# Substitutions in a nanobody against a Prevotella DUF3244 protein

The target is a DUF3244 domain-containing protein from Prevotella sp. P3-122.

Target sequence: MDIYLHFDRTFTELGGVVRTPPAPISVTQSDHVFTFAEYLAGETIEVVSDDTIVYTSIIGEDGTVVVPDDLTGDFTLVLYVGDKMYSAEVEL

Starting nanobody, numbered sequentially: QVQLQESGGGLVQAGGSLRLSCAASGSISSFYITTWYRQAPGKQREWVATMFVNGGLNYASSVEGRFTLSRDNAKNTVYLQMNSLKPEDTAVYYCNLFVALREYWGQGTQVTVSS

Modelled complex:
């Protein structure tokens, strides 16, 4: 299933105002496995529930992140790329 | 909730140094992003420097080479070492902490650089 992470903010600008936001980042989800483009290897992801980081990982060299099977329900998937943050709602 | 306390501001001669601290307390994850901003009287708030979760550091061009970020994870404290200070660095410095999709702000600390 294709999921689109939407730009949320930039951490190195005054107030984070961007007139044309960066394009969404496409991610493939299969159960608890998320597959990113390989150029994103080494970037940090977070899984957030109720203002709590419940999981964090670095994207593997093959572009994959495997989220623990005991995390079930609705979460926010967060991706940091450079000084930017992207996010989407996901079901696990 | 998270509370932030800035400290280390003061009056210093041009060319001098100060170290600002941003100490976080309360229930927080160790995975947070810390950003320093500053605001001089009558001016818009300006981004100064950011420390990312992976330890990456970005500085505004106006401070690069003079300011250095560091972190003490045991104390949940981020430091901004400010060297070769100039009168134009005079401002209230604010730390911002971003964690789990939430933003927290300190009250600010005044830095005054006299010529």
């Amino acid at each position: 299933m294709d999921i689109y992470l939407h730009f949320d903010r930039t951490f190195t600008e005054l107030g984070g105002v961007v007139r044309t936001p960066p394009a969404p980042i496409s991610v493939t989800q299969s159960d608890h496995v998320f597959t990113f483009a390989e150029y994103l290897a080494g970037e940090t992801i977070e899984v957030v529930s109720d203002d709590t980081i419940v999981y964090t990982s670095i994207i593997g060299e093959d572009g994959t992140v495997v989220v623990p099977d005991d995390l079930t329900g609705d979460f926010t998937l967060v991706l940091y790329v450079g000084d930017k943050m992207y996010s989407a709602e996901v079901e696990l | 909730q998270v509370q932030l306390q800035e400290s280390g501001g003061g009056l210093v001669q041009a060319g001098g140094s100060l170290r600002l601290s941003c100490a976080a307390s309360g229930s927080i994850s160790s995975f947070y992003i810390t950003t320093w901003y500053r605001q001089a009287p009558g001016k818009q708030r300006e981004w100064v420097a950011t420390m990312f979760v992976n330890g990456g550091l970005n500085y505004a061009s106006s401070v690069e080479g003079r300011f250095t970020l560091s972190r003490d994870n045991a104390k949940n404290t981020v430091y901004l070492q400010m060297n070769s200070l100039k009168p134009e660095d005079t401002a209230v410095y604010y730390c911002n902490l971003f964690v789990a999709l939430r933003e927290y702000w300190g009250q600010g600390t005044q830095v005054t650089v006299s010529s």

All structures and binding changes described here are computational predictions, not experimental observations.

## CDR contacts with the target's strands

The first mutant is F31L/V99H/E103D. In the binder's CDR1, F31 rests on target T56, while in CDR3, V99 and E103 only graze target I53 and R9, respectively. Predicted binding is better than that of the starting design, and the mutant becomes the best design so far. L31 touches I53 as well as T56, H99 packs against I53, and D103 forms a salt bridge with R9. Any of these gains could contribute.

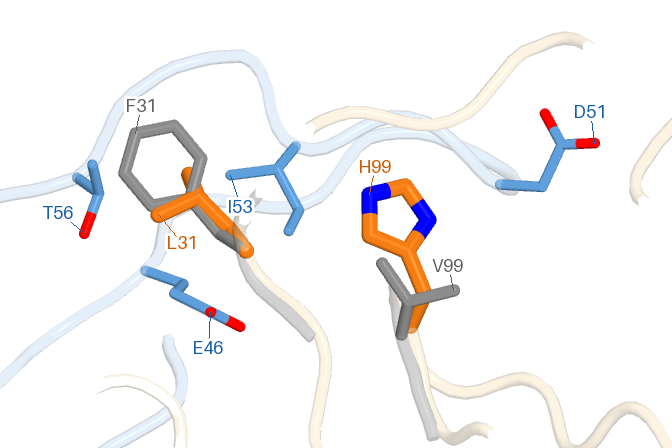
F31L and V99H near target I53 and T56, with old side chains gray, new ones orange and target residues blue. Dashes in these pictures mark polar contacts in a single prediction; the text follows the consensus of the predictions, so the two can differ.

N58L/A100L/L101P alters N58 in CDR2, which touches target T12, and two CDR3 residues: A100, against target D51, T52 and I53, and L101, against target V48, T76, V78 and M85. Predicted affinity falls sharply, and no reliable pose emerges. Proline probably cannot fill leucine's largely hydrophobic site, and it also constrains the backbone.

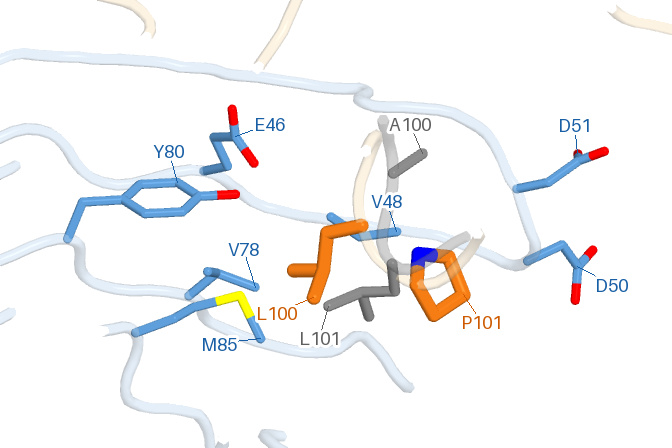
A100L and L101P, overlaid on the earlier pose, near target V48, D51, V78 and M85.

L31F/I33F/F98I replaces L31, on target I53 and T56; I33, on target F11 and Y80; and F98, on target R9, F11 and M85. The mutant likely disfavors complex formation strongly, and its placement is uncertain. Added bulk in CDR1 or loss of the CDR3 ring could be responsible.

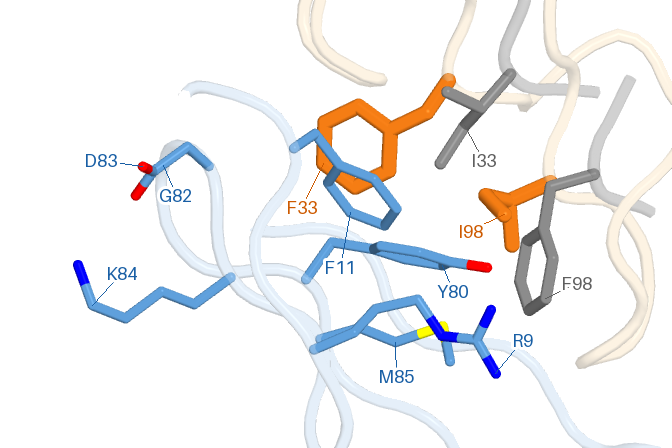
F98I and I33F near target R9, F11, Y80 and M85.

## CDR1, CDR2 and the surface around target F11

L31V/I33V/F52L shrinks the same two CDR1 residues along with F52 in CDR2, which contacts target F11 and D83. The substitutions are predicted to enhance binding and are carried forward. V31 and L52 keep their partners, whereas V33 loses Y80. Binder V53 now reaches Y80 and binder T50 packs on target F11 and T12, although framework W47 loses a hydrogen bond to the F11 backbone. Smaller side chains may let CDR2 settle closer.

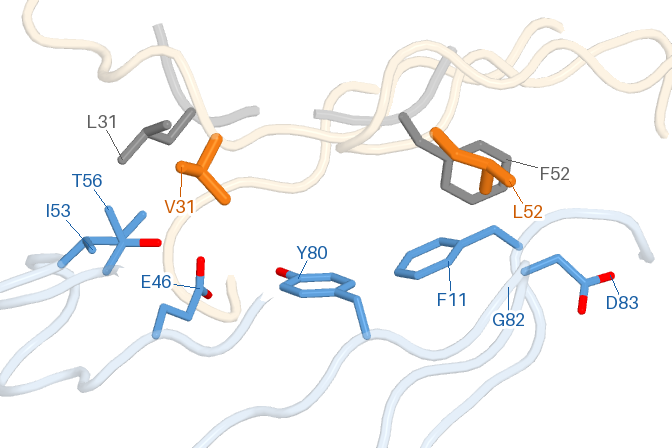
L31V and F52L near target F11, I53, T56 and D83.

V31I/T50S/V53F changes V31, on target I53 and T56; V53, on target Y80; and T50, which packs on target F11 and T12 and hydrogen-bonds to the F11 backbone. For modelled binding, the combination is very harmful. S50 keeps the hydrogen bond but loses the packing, plausibly for want of threonine's methyl group. I31 trades I53 for target E46, F53 adds target T44, and binder F98 loses contact with Y80.

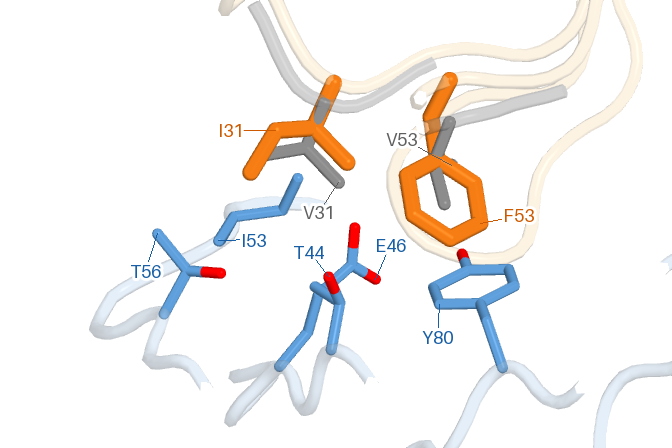
V31I and V53F near target T44, E46, T56 and Y80.

L52M/F98L/D103L replaces L52, on target F11 and D83; F98, on target R9, F11, Y80 and M85; and D103, which pairs with R9. Predicted binding moves steeply downward. The pose shifts, M52 touches target G82 instead, L98 misses Y80, and binder T50 loses its hydrogen bond. Uncharged L103 cannot form the salt bridge, a likely part of the cost.

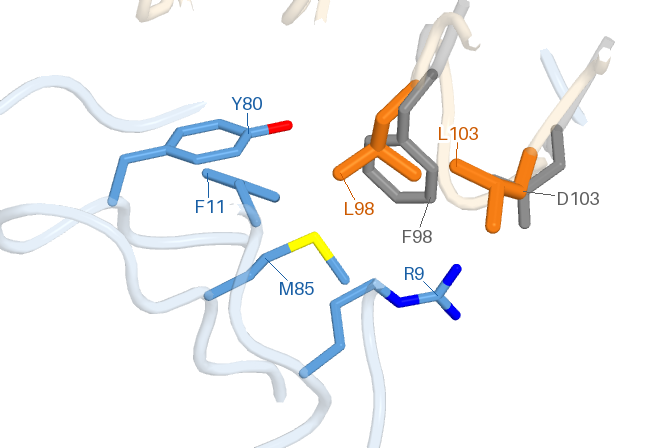
F98L and D103L near target R9, F11, Y80 and M85.

## CDR3 positions 100 and 103

V53P/A100F/D103E alters V53, on target Y80; A100, on target D51, T52 and I53; and the D103 salt bridge to target R9. Computed binding is far worse than that of the best design so far. P53 and E103 keep their partners, but F100 moves to target V48, T76 and V78, suggesting that the ring does not fit alanine's site. The pose shifts, and the hydrogen bond to the target F11 backbone passes from binder T50 to framework Y37.

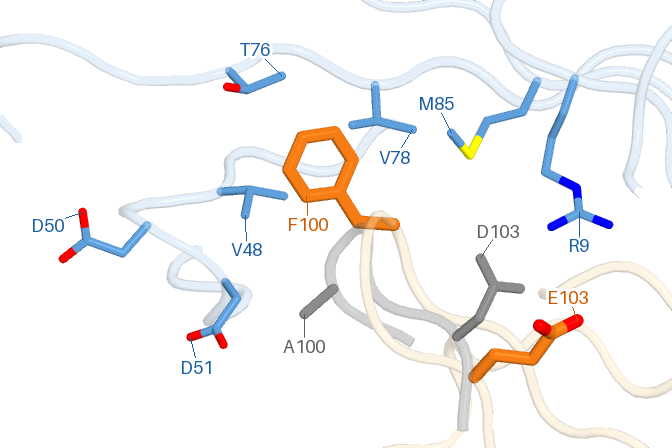
A100F and D103E near target R9, V48, T76 and V78.

V33I/A100W/D103E revisits both CDR3 sites and enlarges V33, which touches target F11. Predicted affinity drops greatly. I33 gains target Y80 and E103 still pairs with R9, but W100 loses D51. Binder V31, W47 and T50 each lose contact too, as though the bulky indole were propping the surfaces apart.

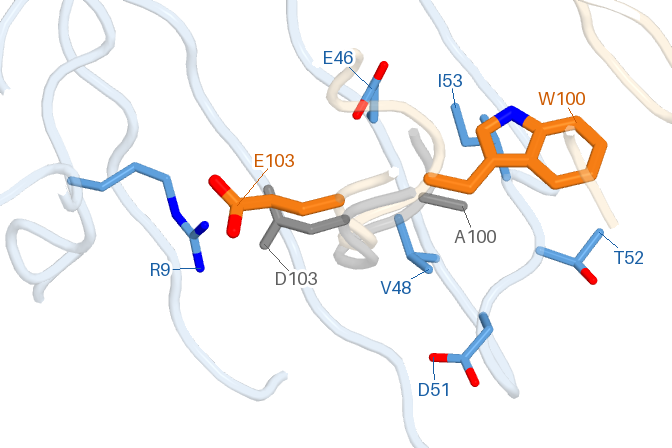
A100W and D103E near target R9, D51, T52 and I53.

## CDR1 and CDR2 with their CDR3 neighbors

S29G/V33I pairs the same enlargement at the target F11 contact with a change to CDR1 S29, which only brushes target I53. This mutant likely favors complex formation and becomes the best design so far. I33 spans F11 and Y80, while G29 makes no stable contact. Binder N58 gains target L14, and binder L52 loses F11. Fuller packing against the aromatic pair may help, as may glycine's flexibility.

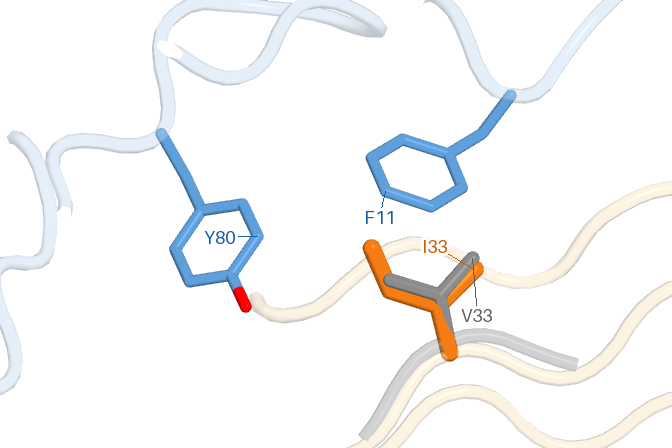
V33I near target F11 and Y80.

T50K/L101F replaces T50, on target F11 and T12, and L101, on target V48, T76, V78 and M85. The pair is predicted to reduce binding severely. F101 retains leucine's partners, and K50 keeps the F11 backbone hydrogen bond but loses T12. Binder W47 loses target E13 and L14, and binder N58 loses T12. Either larger side chain might be displacing the binder from this loop.

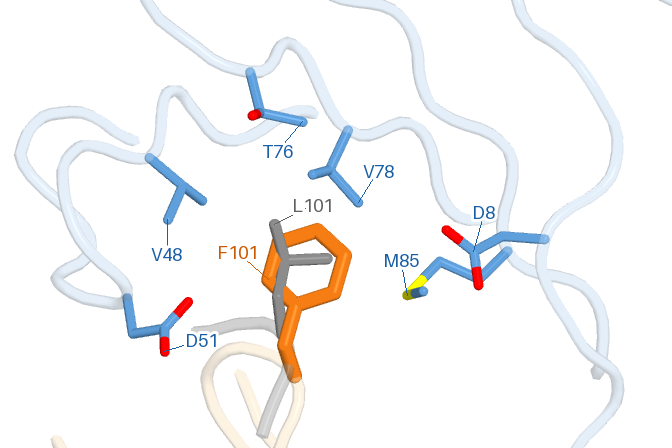
L101F near target V48, T76, V78 and M85.

L52F/D103E restores two starting residues, replacing L52, on target D83, and D103, paired with target R9. In the model, this is strongly detrimental to binding. F52 regains target F11 and E103 keeps the salt bridge, yet binder V31, W47 and T50 lose target T56, L14 and F11, respectively. Larger residues may preserve local contacts at the expense of the wider fit.

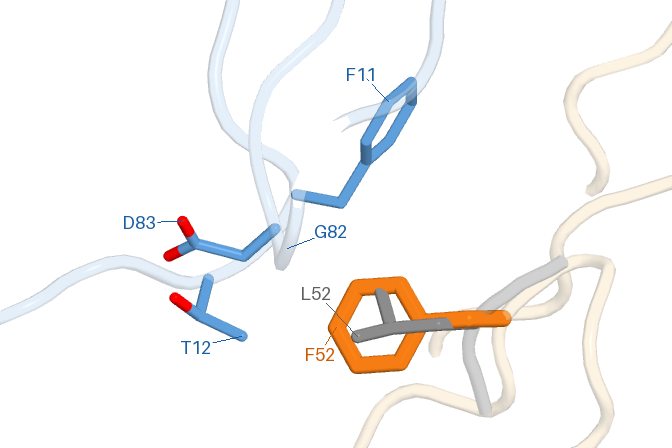
L52F near target F11 and D83.

L101M/D103W changes the leucine on target V48, T76, V78 and M85 and the aspartate paired with target R9. The predicted effect on binding is large and downward, with no dependable pose. Tryptophan removes the complementary charge, and flexible methionine may fill leucine's site less well.

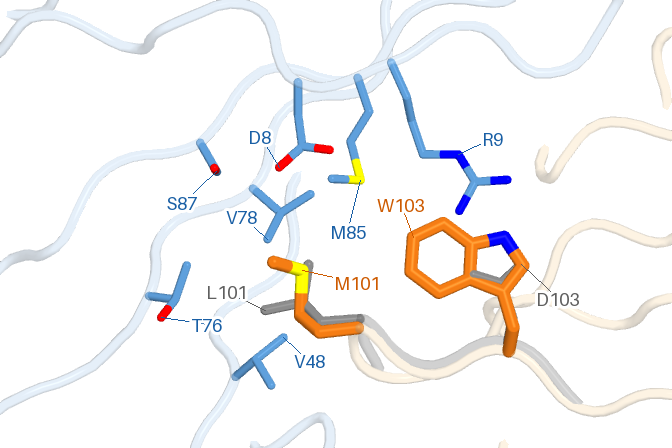
L101M and D103W, overlaid on the earlier pose, near target R9, V48, V78 and M85.

V31Y/I33V/H99V alters V31, on target I53 and T56; I33, on target F11 and Y80; and H99, on I53. Predicted binding is worse than that of the best design so far. Y31 keeps only T56, V33 keeps only F11, and V99 scarcely reaches I53. Thinner packing on I53 and Y80 is a plausible cause.

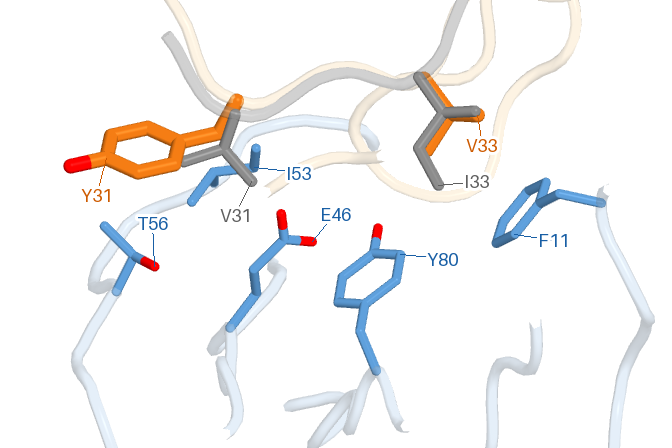
V31Y and I33V near target F11, I53, T56 and Y80.

## CDR3 and the region around target D51

F98W/A100D/R102L replaces F98, on target R9, F11 and M85; A100, on target D51, T52 and I53; and R102, which forms a salt bridge with D51. Computed affinity falls markedly, and the model cannot place the binder with confidence. Removing the positive charge while adding a negative one near D51 is probably unfavorable.

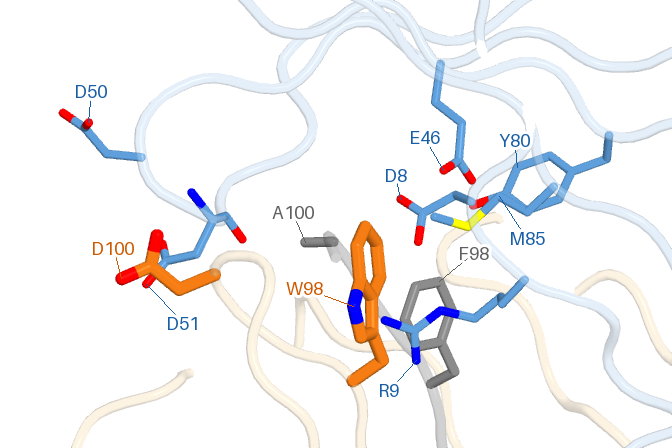
F98W and A100D near target R9, D51 and M85.

V53L/F98Q/A100S changes F98 and A100 again, together with V53, now on target T44 and Y80. The mutant likely weighs heavily against complex formation and yields no trustworthy pose. Polar glutamine may be a poor substitute for a ring lying against target F11 and M85.

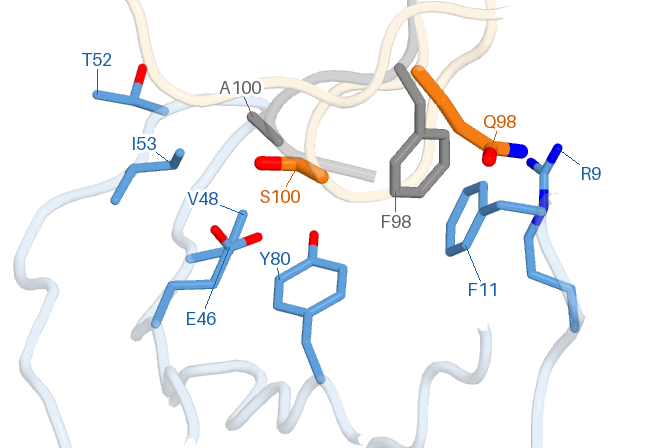
A100S and F98Q, overlaid on the earlier pose, near target R9, F11, T52 and I53.

T50F/A100R/R102K alters T50, hydrogen-bonded to the target F11 backbone, and A100 and R102, both at target D51. It is predicted to reduce binding greatly, and the pose is unresolved. Lysine preserves the charge, so crowding at positions 50 and 100 is a possible explanation.

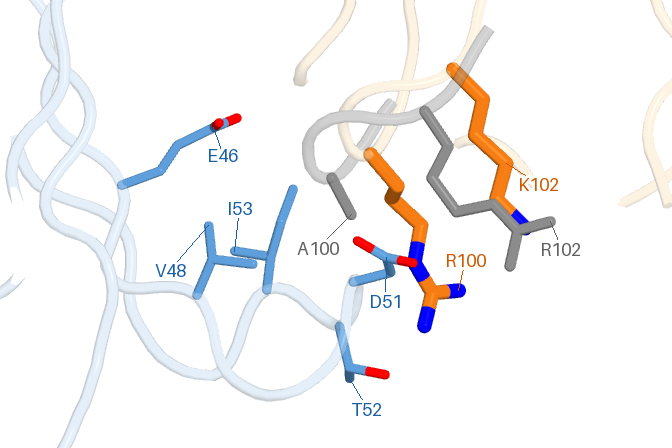
A100R and R102K near target D51, T52 and I53.

T50M/A100L/R102N substitutes the same three residues at target F11 and D51. For predicted binding, it is very harmful. L100 retains alanine's partners, but M50 loses the backbone hydrogen bond, which binder Y37 takes up, and N102 makes no lasting contact. The lost salt bridge probably contributes, as may binder W47 parting from target E13 and L14.

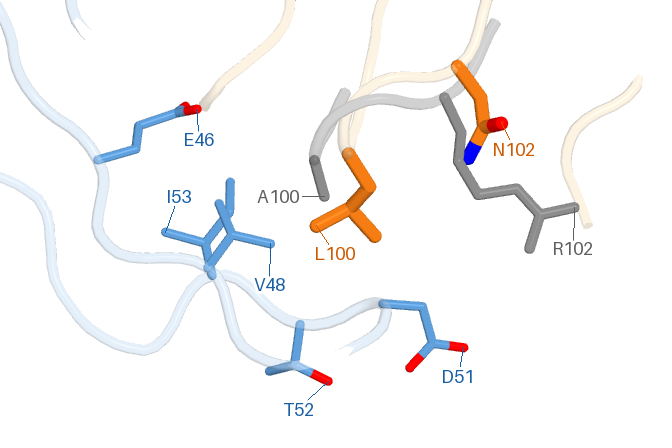
A100L and R102N near target D51, T52 and I53.

## What the target favors

The best design overall is the S29G/V33I mutant, which differs from the start by S29G/F31V/F52L/V99H/E103D. It is predicted to bind far better than the start, with a confidently modelled interface.

Final sequence: QVQLQESGGGLVQAGGSLRLSCAASGSIGSVYITTWYRQAPGKQREWVATMLVNGGLNYASSVEGRFTLSRDNAKNTVYLQMNSLKPEDTAVYYCNLFHALRDYWGQGTQVTVSS

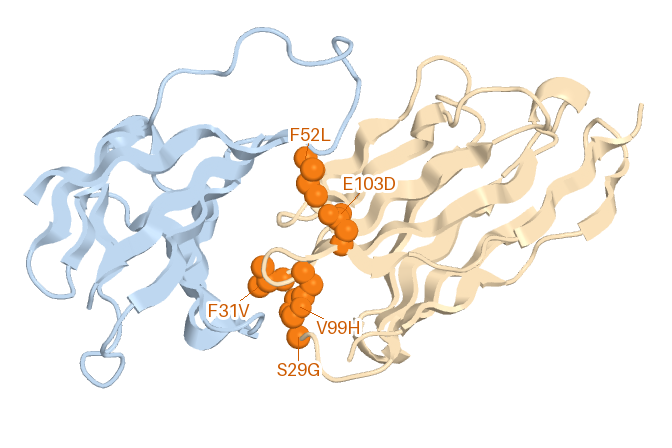
The final complex, with the target pale blue, the binder pale orange and side chains that differ from the start as orange spheres.

Because every mutant combines substitutions, preferences at single positions are inferences. In CDR3, the predictions favor F98 against target R9, F11 and M85, H99 on target I53, a small A100, and L101 on the patch around target V48 and V78. They also favor complementary charges, with R102 opposite target D51 and D103 opposite target R9. Glutamate at 103 can form the same bridge, but every mutant that restores it fares far worse.

Elsewhere, the predictions favor modest aliphatic residues: V31 on target I53 and T56, I33 on F11 and Y80, L52 on D83, and V53 on T44 and Y80. Binder T50 supplies both a backbone hydrogen bond and packing at the target's F11–L14 loop, supported by binder W47 and N58. The predictions argue against added bulk at binder positions 31, 50, 52 and 100, replacing F98 or L101, and removing either salt bridge.